# Tuning a nanobody against an L7Ae-family protein

The target is a ribosomal protein L7Ae/L30e/S12e/Gadd45 domain-containing protein from a Tissierellia bacterium: MNSGEVWKTKVLSLLGFAAKSGNLVTGSFAVDRALKEGSIDLLLFSEETSKKTIASFLHQRDLPSAVLTDSATMSKLTGVSNRHVFAVKRGKLAEAMIKEISRR

The starting binder is a nanobody (VHH): QVQLVESGGGVVQTGDSLMLSCTVSGHTSNINSMGWFRQTPRKQREFVAAIRVSDGSAIYGNSVKGRFTVSRDNAKNMVYLRMNSLKPEDTAVYFCAVRKVYSDLTTDPDDYYYWGQGTQVTVSS

In silico complex, binder last:
């Protein structure tokens, strides 16, 4: 992680907390379902997420979103492998992450 | 939901300068970056320039580096393309586009989700 990506370091730390606290939805099918339920405030993608996949989620809901880092790093932080699409549930963690993304 | 309107196109001579503007309206929340692309008949869209809304950092296509400058006015939701030292090869329809995902700037038109209808720039020899 280089010095030009301080916001990513902060958001990635919060991602780990979201995963541990049950505030993270992982995987395209689960995220699609959660978006329809309306309890999601933030979308996050790995660097490997296809452009088509990103577009399909953004057109569903106009939510804050970011591409964070490679899939391997995201797997290490979240404890799930081979996932590229993540959603953060409404709450204090989503608010904190959105604040860090928007500060840049 | 998001409307983009380009203006400032026209017919100019080789060596002239021209400034294009793009006004973004409607649901403008979560716009992260804005870009300019251009297209001639029967060709793929060519990346021209992109700018990050938050800090004004920019990237340029190789064919326009040093001649074109992209800038933005966040308060007005506008993006501009100043084109200097125009050449006949710059003749094209110019499109502005926006991206609503926070990420590194990108040259790929498939990463931009909303597009204007375009403005024609014609550079005569």

The site is the target's S65–V67 strand and its surroundings: helical residues W7, K51, A55, L58 and I101, and loop residues D62, P64 and R104. The binder's CDR3 pairs with the strand through the backbone of Y102, while its D108 and D111 form salt bridges with target K51 and its K100 forms one with target D62. Numbering is sequential along each chain, rather than by an antibody scheme.

All structures and outcomes here are computed, with no experiment to confirm them.

## 1. Y102I

The modelled interface holds level, so the start remains the running best. Isoleucine keeps the tyrosine's packing on target W7, A66, I101 and R104, and its backbone hydrogen bonds with S65 and V67. The hydrogen bond to R104 goes, and a few contacts shift elsewhere. Apparently this spot needs neither an aromatic ring nor a hydroxyl.

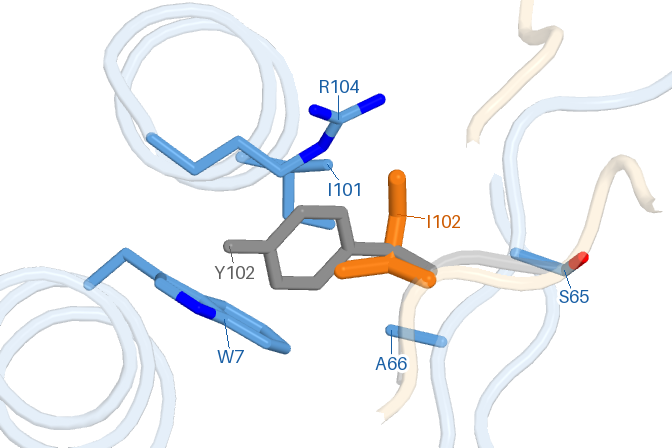
Y102I, with the old side chain in gray, the new one in orange, and target W7, S65, A66, I101 and R104 in blue. These views use one predicted model apiece and draw its polar contacts as dashes; the text counts only contacts that most of the models share.

## 2. Y102S + D110E

The modelled interface deteriorates, and both changes are dropped. No reliable pose emerges. Serine is probably too small and polar to cover target W7, A66 and I101, whereas binder D110 only grazed target K51. Still, the two effects cannot be separated.

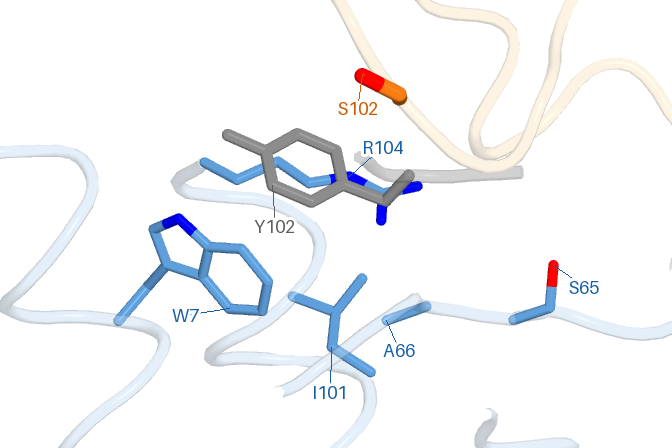
Y102S beside target W7, S65, A66, I101 and R104.

## 3. Y102R + D110N + Y113W

This trio makes the modelled interface deteriorate, with no dependable placement, and is discarded. Arginine would bring charge into a largely hydrophobic patch beside target R104. Removing an acid near target K51, or enlarging the CDR3 ring that lies on target A55 and L58, could also contribute.

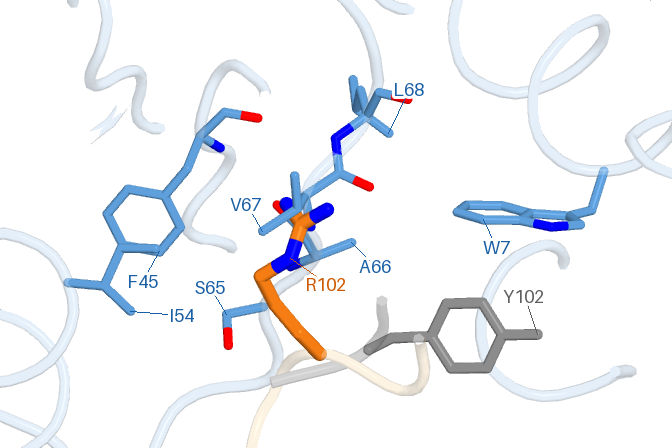
Y102R laid onto the earlier pose, near target W7, F45, I54 and S65–L68.

## 4. R52L + D55S + V101P

The modelled interface deteriorates, so the start stays. In CDR2, R52 sat near the like charge of target R104, which D55 just brushed. Binder V101 packed on target L58 and A66. Proline there might distort the backbone next to the strand pairing, but the pose is too uncertain to check, and no change is isolated.

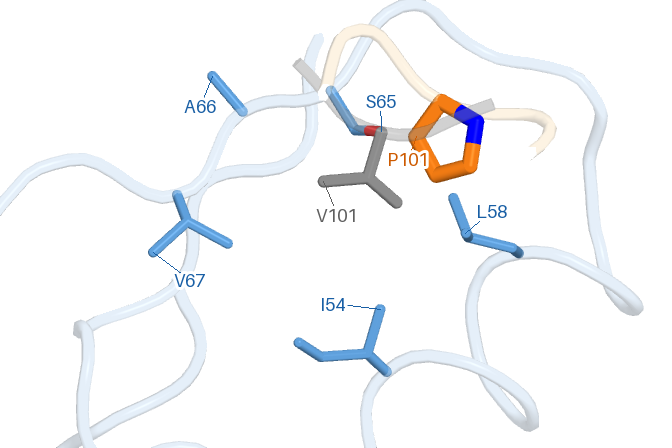
V101P overlaid on the earlier pose, with target I54, L58 and S65–V67.

## 5. S103Q

There is no real change in the modelled interface, and serine stays. This CDR3 residue rests on target V67. Glutamine's longer chain could plausibly do the same, but the variant's placement is uncertain, so tolerance is a tentative reading.

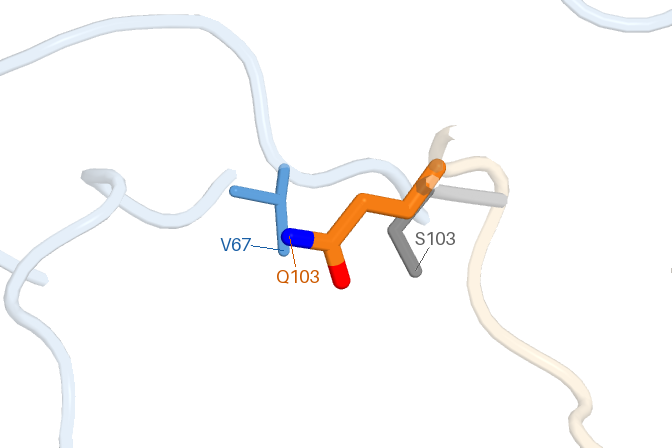
S103Q next to target V67.

## 6. D108N

The modelled interface comes out about even, and the change is not kept. A neutral amide cannot make the aspartate's salt bridge to target K51. Binder D111 may be enough to pair with that lysine, though there is no trustworthy pose to show it.

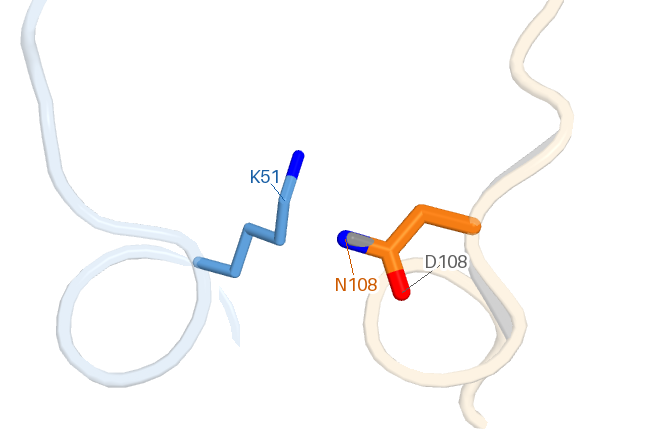
D108N superimposed on the earlier pose, with target K51.

## 7. S29D + S103N

Here the modelled interface deteriorates, and the pair is set aside. S29, in CDR1, hydrogen-bonded to target D62, so aspartate would likely put two negative charges together. Asparagine might also suit target V67 poorly. With the pose unresolved, both ideas remain guesses.

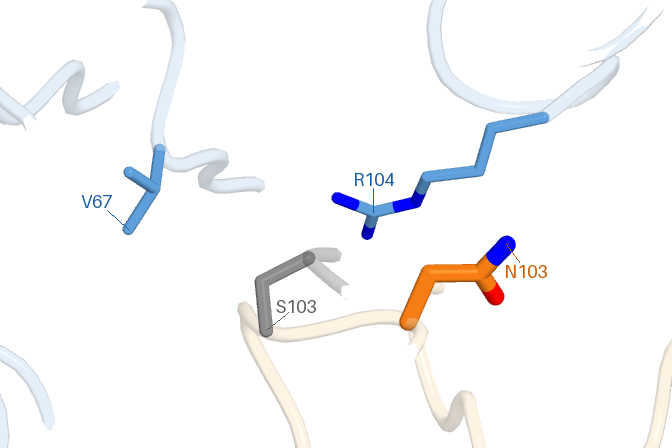
S103N with target V67 and R104.

## 8. S29D + Y102K

The modelled interface deteriorates and no convincing pose forms, leaving the start as the running best. The possible repulsion from target D62 returns, now with a lysine aimed at the hydrophobic patch around target W7. Both changes are suspects, and neither is tested alone.

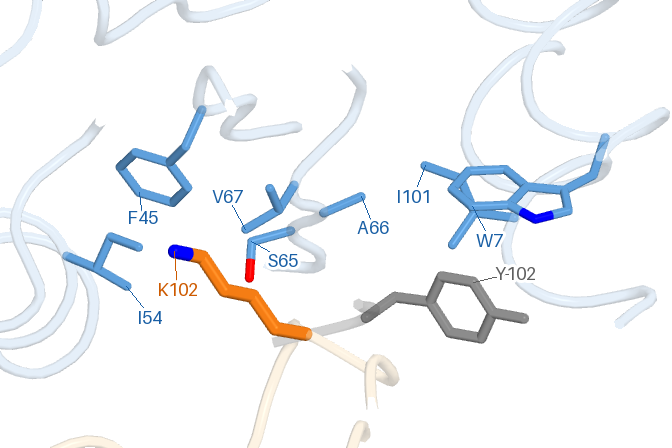
Y102K laid onto the earlier pose, among target W7, F45, I54, S65–V67 and I101.

## 9. S54I + D55G

These changes leave the modelled interface essentially unchanged and are not carried forward. Both CDR2 residues originally skimmed target R104. Isoleucine now packs against it, glycine stays marginal, and binder Y113 picks up target I54. The extra packing brings no net benefit.

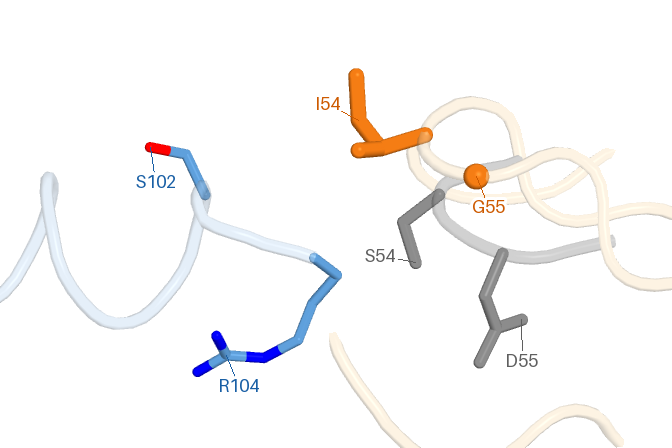
S54I + D55G near target S102 and R104.

## 10. Y113Q

The modelled interface improves, and this becomes the running best. Glutamine packs on target A55 and L58, just as tyrosine did, so the contacts do not explain the gain. Perhaps a slimmer, more flexible side chain fits more easily against this helix. As a lone change, it does earn the credit.

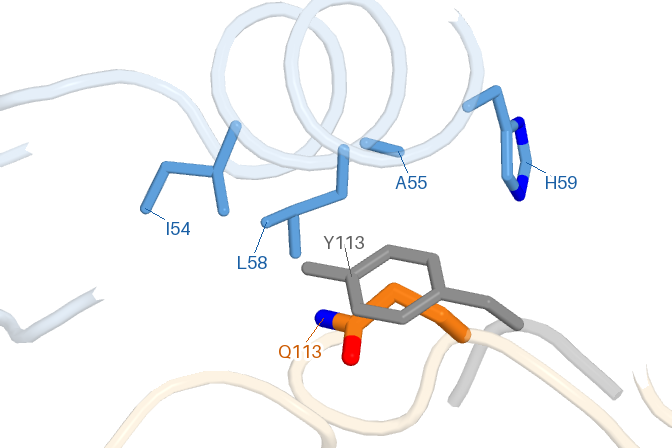
Y113Q against target I54, A55, L58 and H59.

## 11. Y102I + S103R + T106S

Against the new running best, the modelled interface deteriorates, and all three changes are dropped. Before them, Y102 held the strand pairing and hydrophobic patch, S103 lightly touched target W7 and V67, and T106 had no consistent contact. The variant has no reliable pose. Isoleucine was tolerated in step 1, which hints at the other changes or the combination.

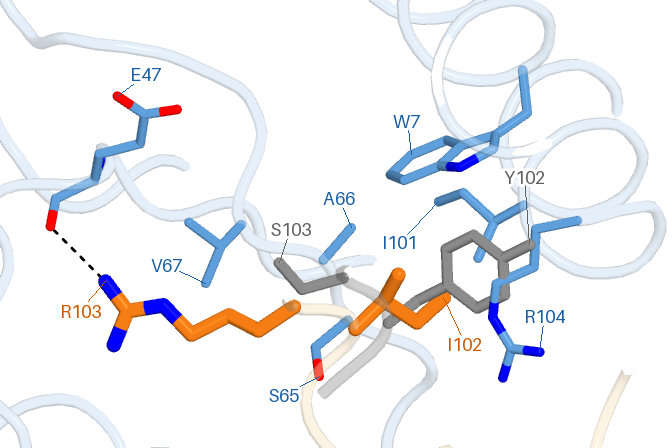
Y102I + S103R with target W7, E47, S65–V67, I101 and R104.

## 12. R52E

The modelled interface deteriorates sharply, so arginine stays. Swapping it for an acid might seem to suit target R104, but binder R52 has no lasting target contact in the running best, and the variant cannot be placed with confidence. The contacts offer no explanation for so large a loss.

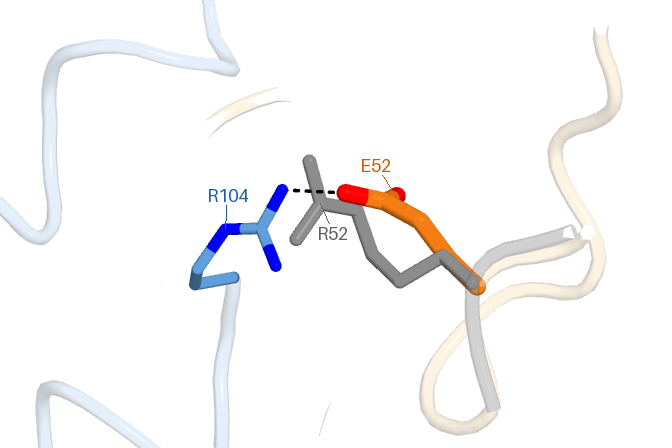
R52E and target R104.

## 13. R52E + Y102I + S103R

The modelled interface improves, making this the running best. Binder I102 keeps the strand pairing and packs on target W7, A66, I101 and now R104. Binder R103 lies on target V67, while E52 makes no consistent contact. In CDR1, N32 gains a hydrogen bond to target R104 and S29 loses its bond to target D62.

Every one of these changes appeared in the losses of step 11 or 12, so their effects seem to depend on context. Perhaps E52 offsets the charge that R103 adds, but no single change can be credited.

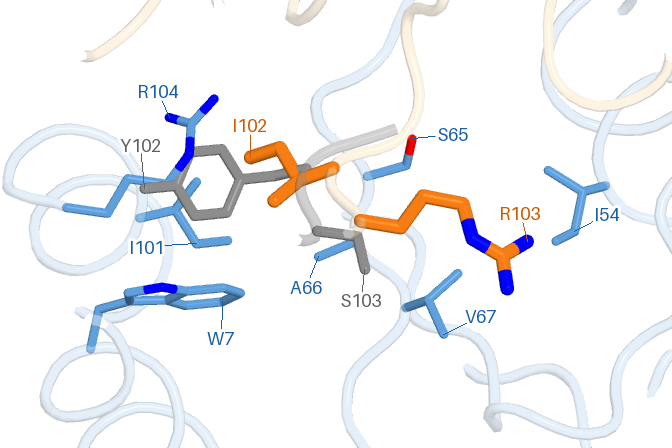
Y102I + S103R amid target W7, I54, S65–V67, I101 and R104.

## 14. I102L + R103Q

With this pair the modelled interface improves, and both changes join the running best. Leucine keeps isoleucine's partners and backbone bonds, glutamine still packs on target V67, and binder N30 gains packing on target L63. Leucine's shape may fit the patch better, or shedding a positive charge may help near target R104. The step does not distinguish these.

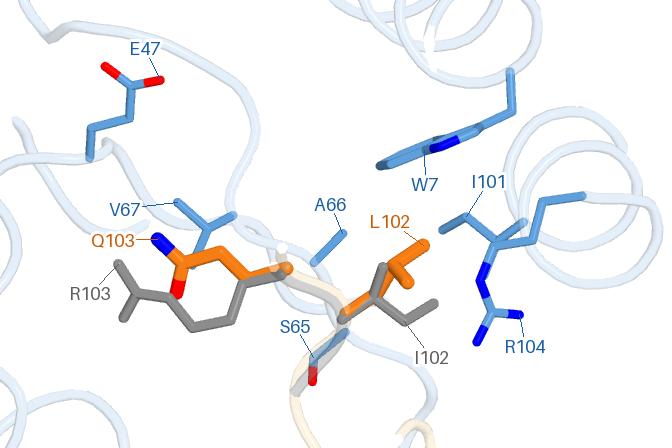
I102L + R103Q with target W7, E47, S65–V67, I101 and R104.

## 15. R99I + L102I

The modelled interface deteriorates, and neither change is kept. Position 102 retains its contacts, and position 99 has no stable target contact with either side chain, but binder N30 loses its packing on target L63. R99 may help shape CDR3 from within, although it is not tested alone.

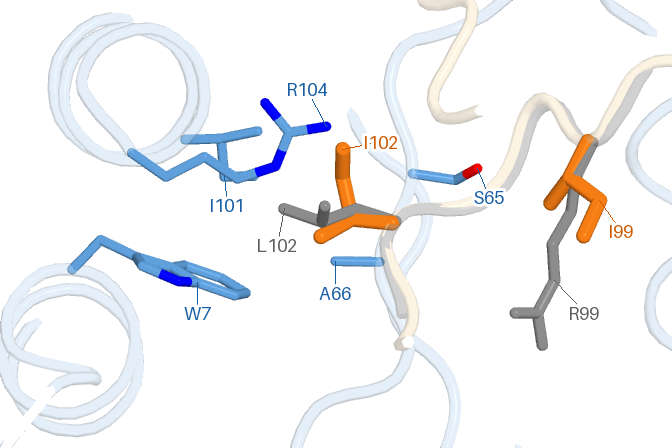
R99I + L102I, shown with target W7, S65, A66, I101 and R104.

## 16. L102I + D110E

The modelled interface stays about where it was, so the running best stands. Isoleucine reproduces leucine's contacts, and glutamate packs on target K51 as aspartate did. Unless their effects cancel, both are tolerated, which makes R99I the likelier cause of the loss in step 15.

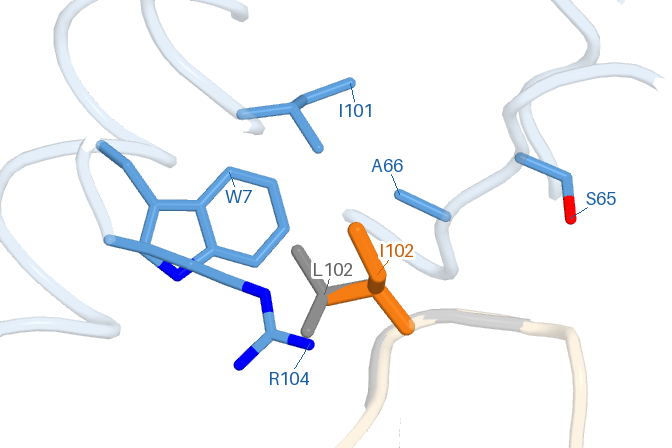
L102I beside target W7, S65, A66, I101 and R104.

## The resulting design

The overall best comes from step 14 and differs from the start by R52E + Y102L + S103Q + Y113Q. Its modelled interface is greatly improved, though the prediction is only moderately confident.

Its sequence is: QVQLVESGGGVVQTGDSLMLSCTVSGHTSNINSMGWFRQTPRKQREFVAAIEVSDGSAIYGNSVKGRFTVSRDNAKNMVYLRMNSLKPEDTAVYFCAVRKVLQDLTTDPDDYQYWGQGTQVTVSS

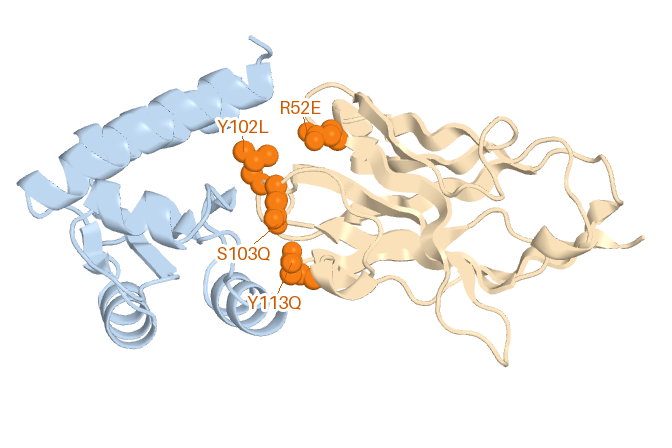
The whole final complex, with the target in pale blue, the binder in pale orange and the side chains that differ from the start as orange spheres.

## What this target wants

The predictions favor a CDR3 that pairs with the target's S65–V67 strand and covers the hydrophobic surface beside it. Binder position 102 is central and suits a sizeable nonpolar side chain (leucine, isoleucine or tyrosine) against target W7, A66 and I101. Next to it, binder V101 packs on target F45, I54 and L58, and Q103 rests on target V67. At binder position 113, glutamine is favored over tyrosine against target A55 and L58.

Around this core, the favored design has complementary charges and hydrogen bonds. Binder D108 and D111 meet target K51, though the charge at 108 may be dispensable. Binder K100 and N30 engage target D62, and N32 bonds to target R104.

The predictions argue against serine or a positive charge at binder position 102, proline at 101, aspartate at 29 and isoleucine at 99, although each was tried only alongside other changes. R52E is strongly disfavored alone yet belongs to the best design, so it should be judged together with the residues at 102 and 103.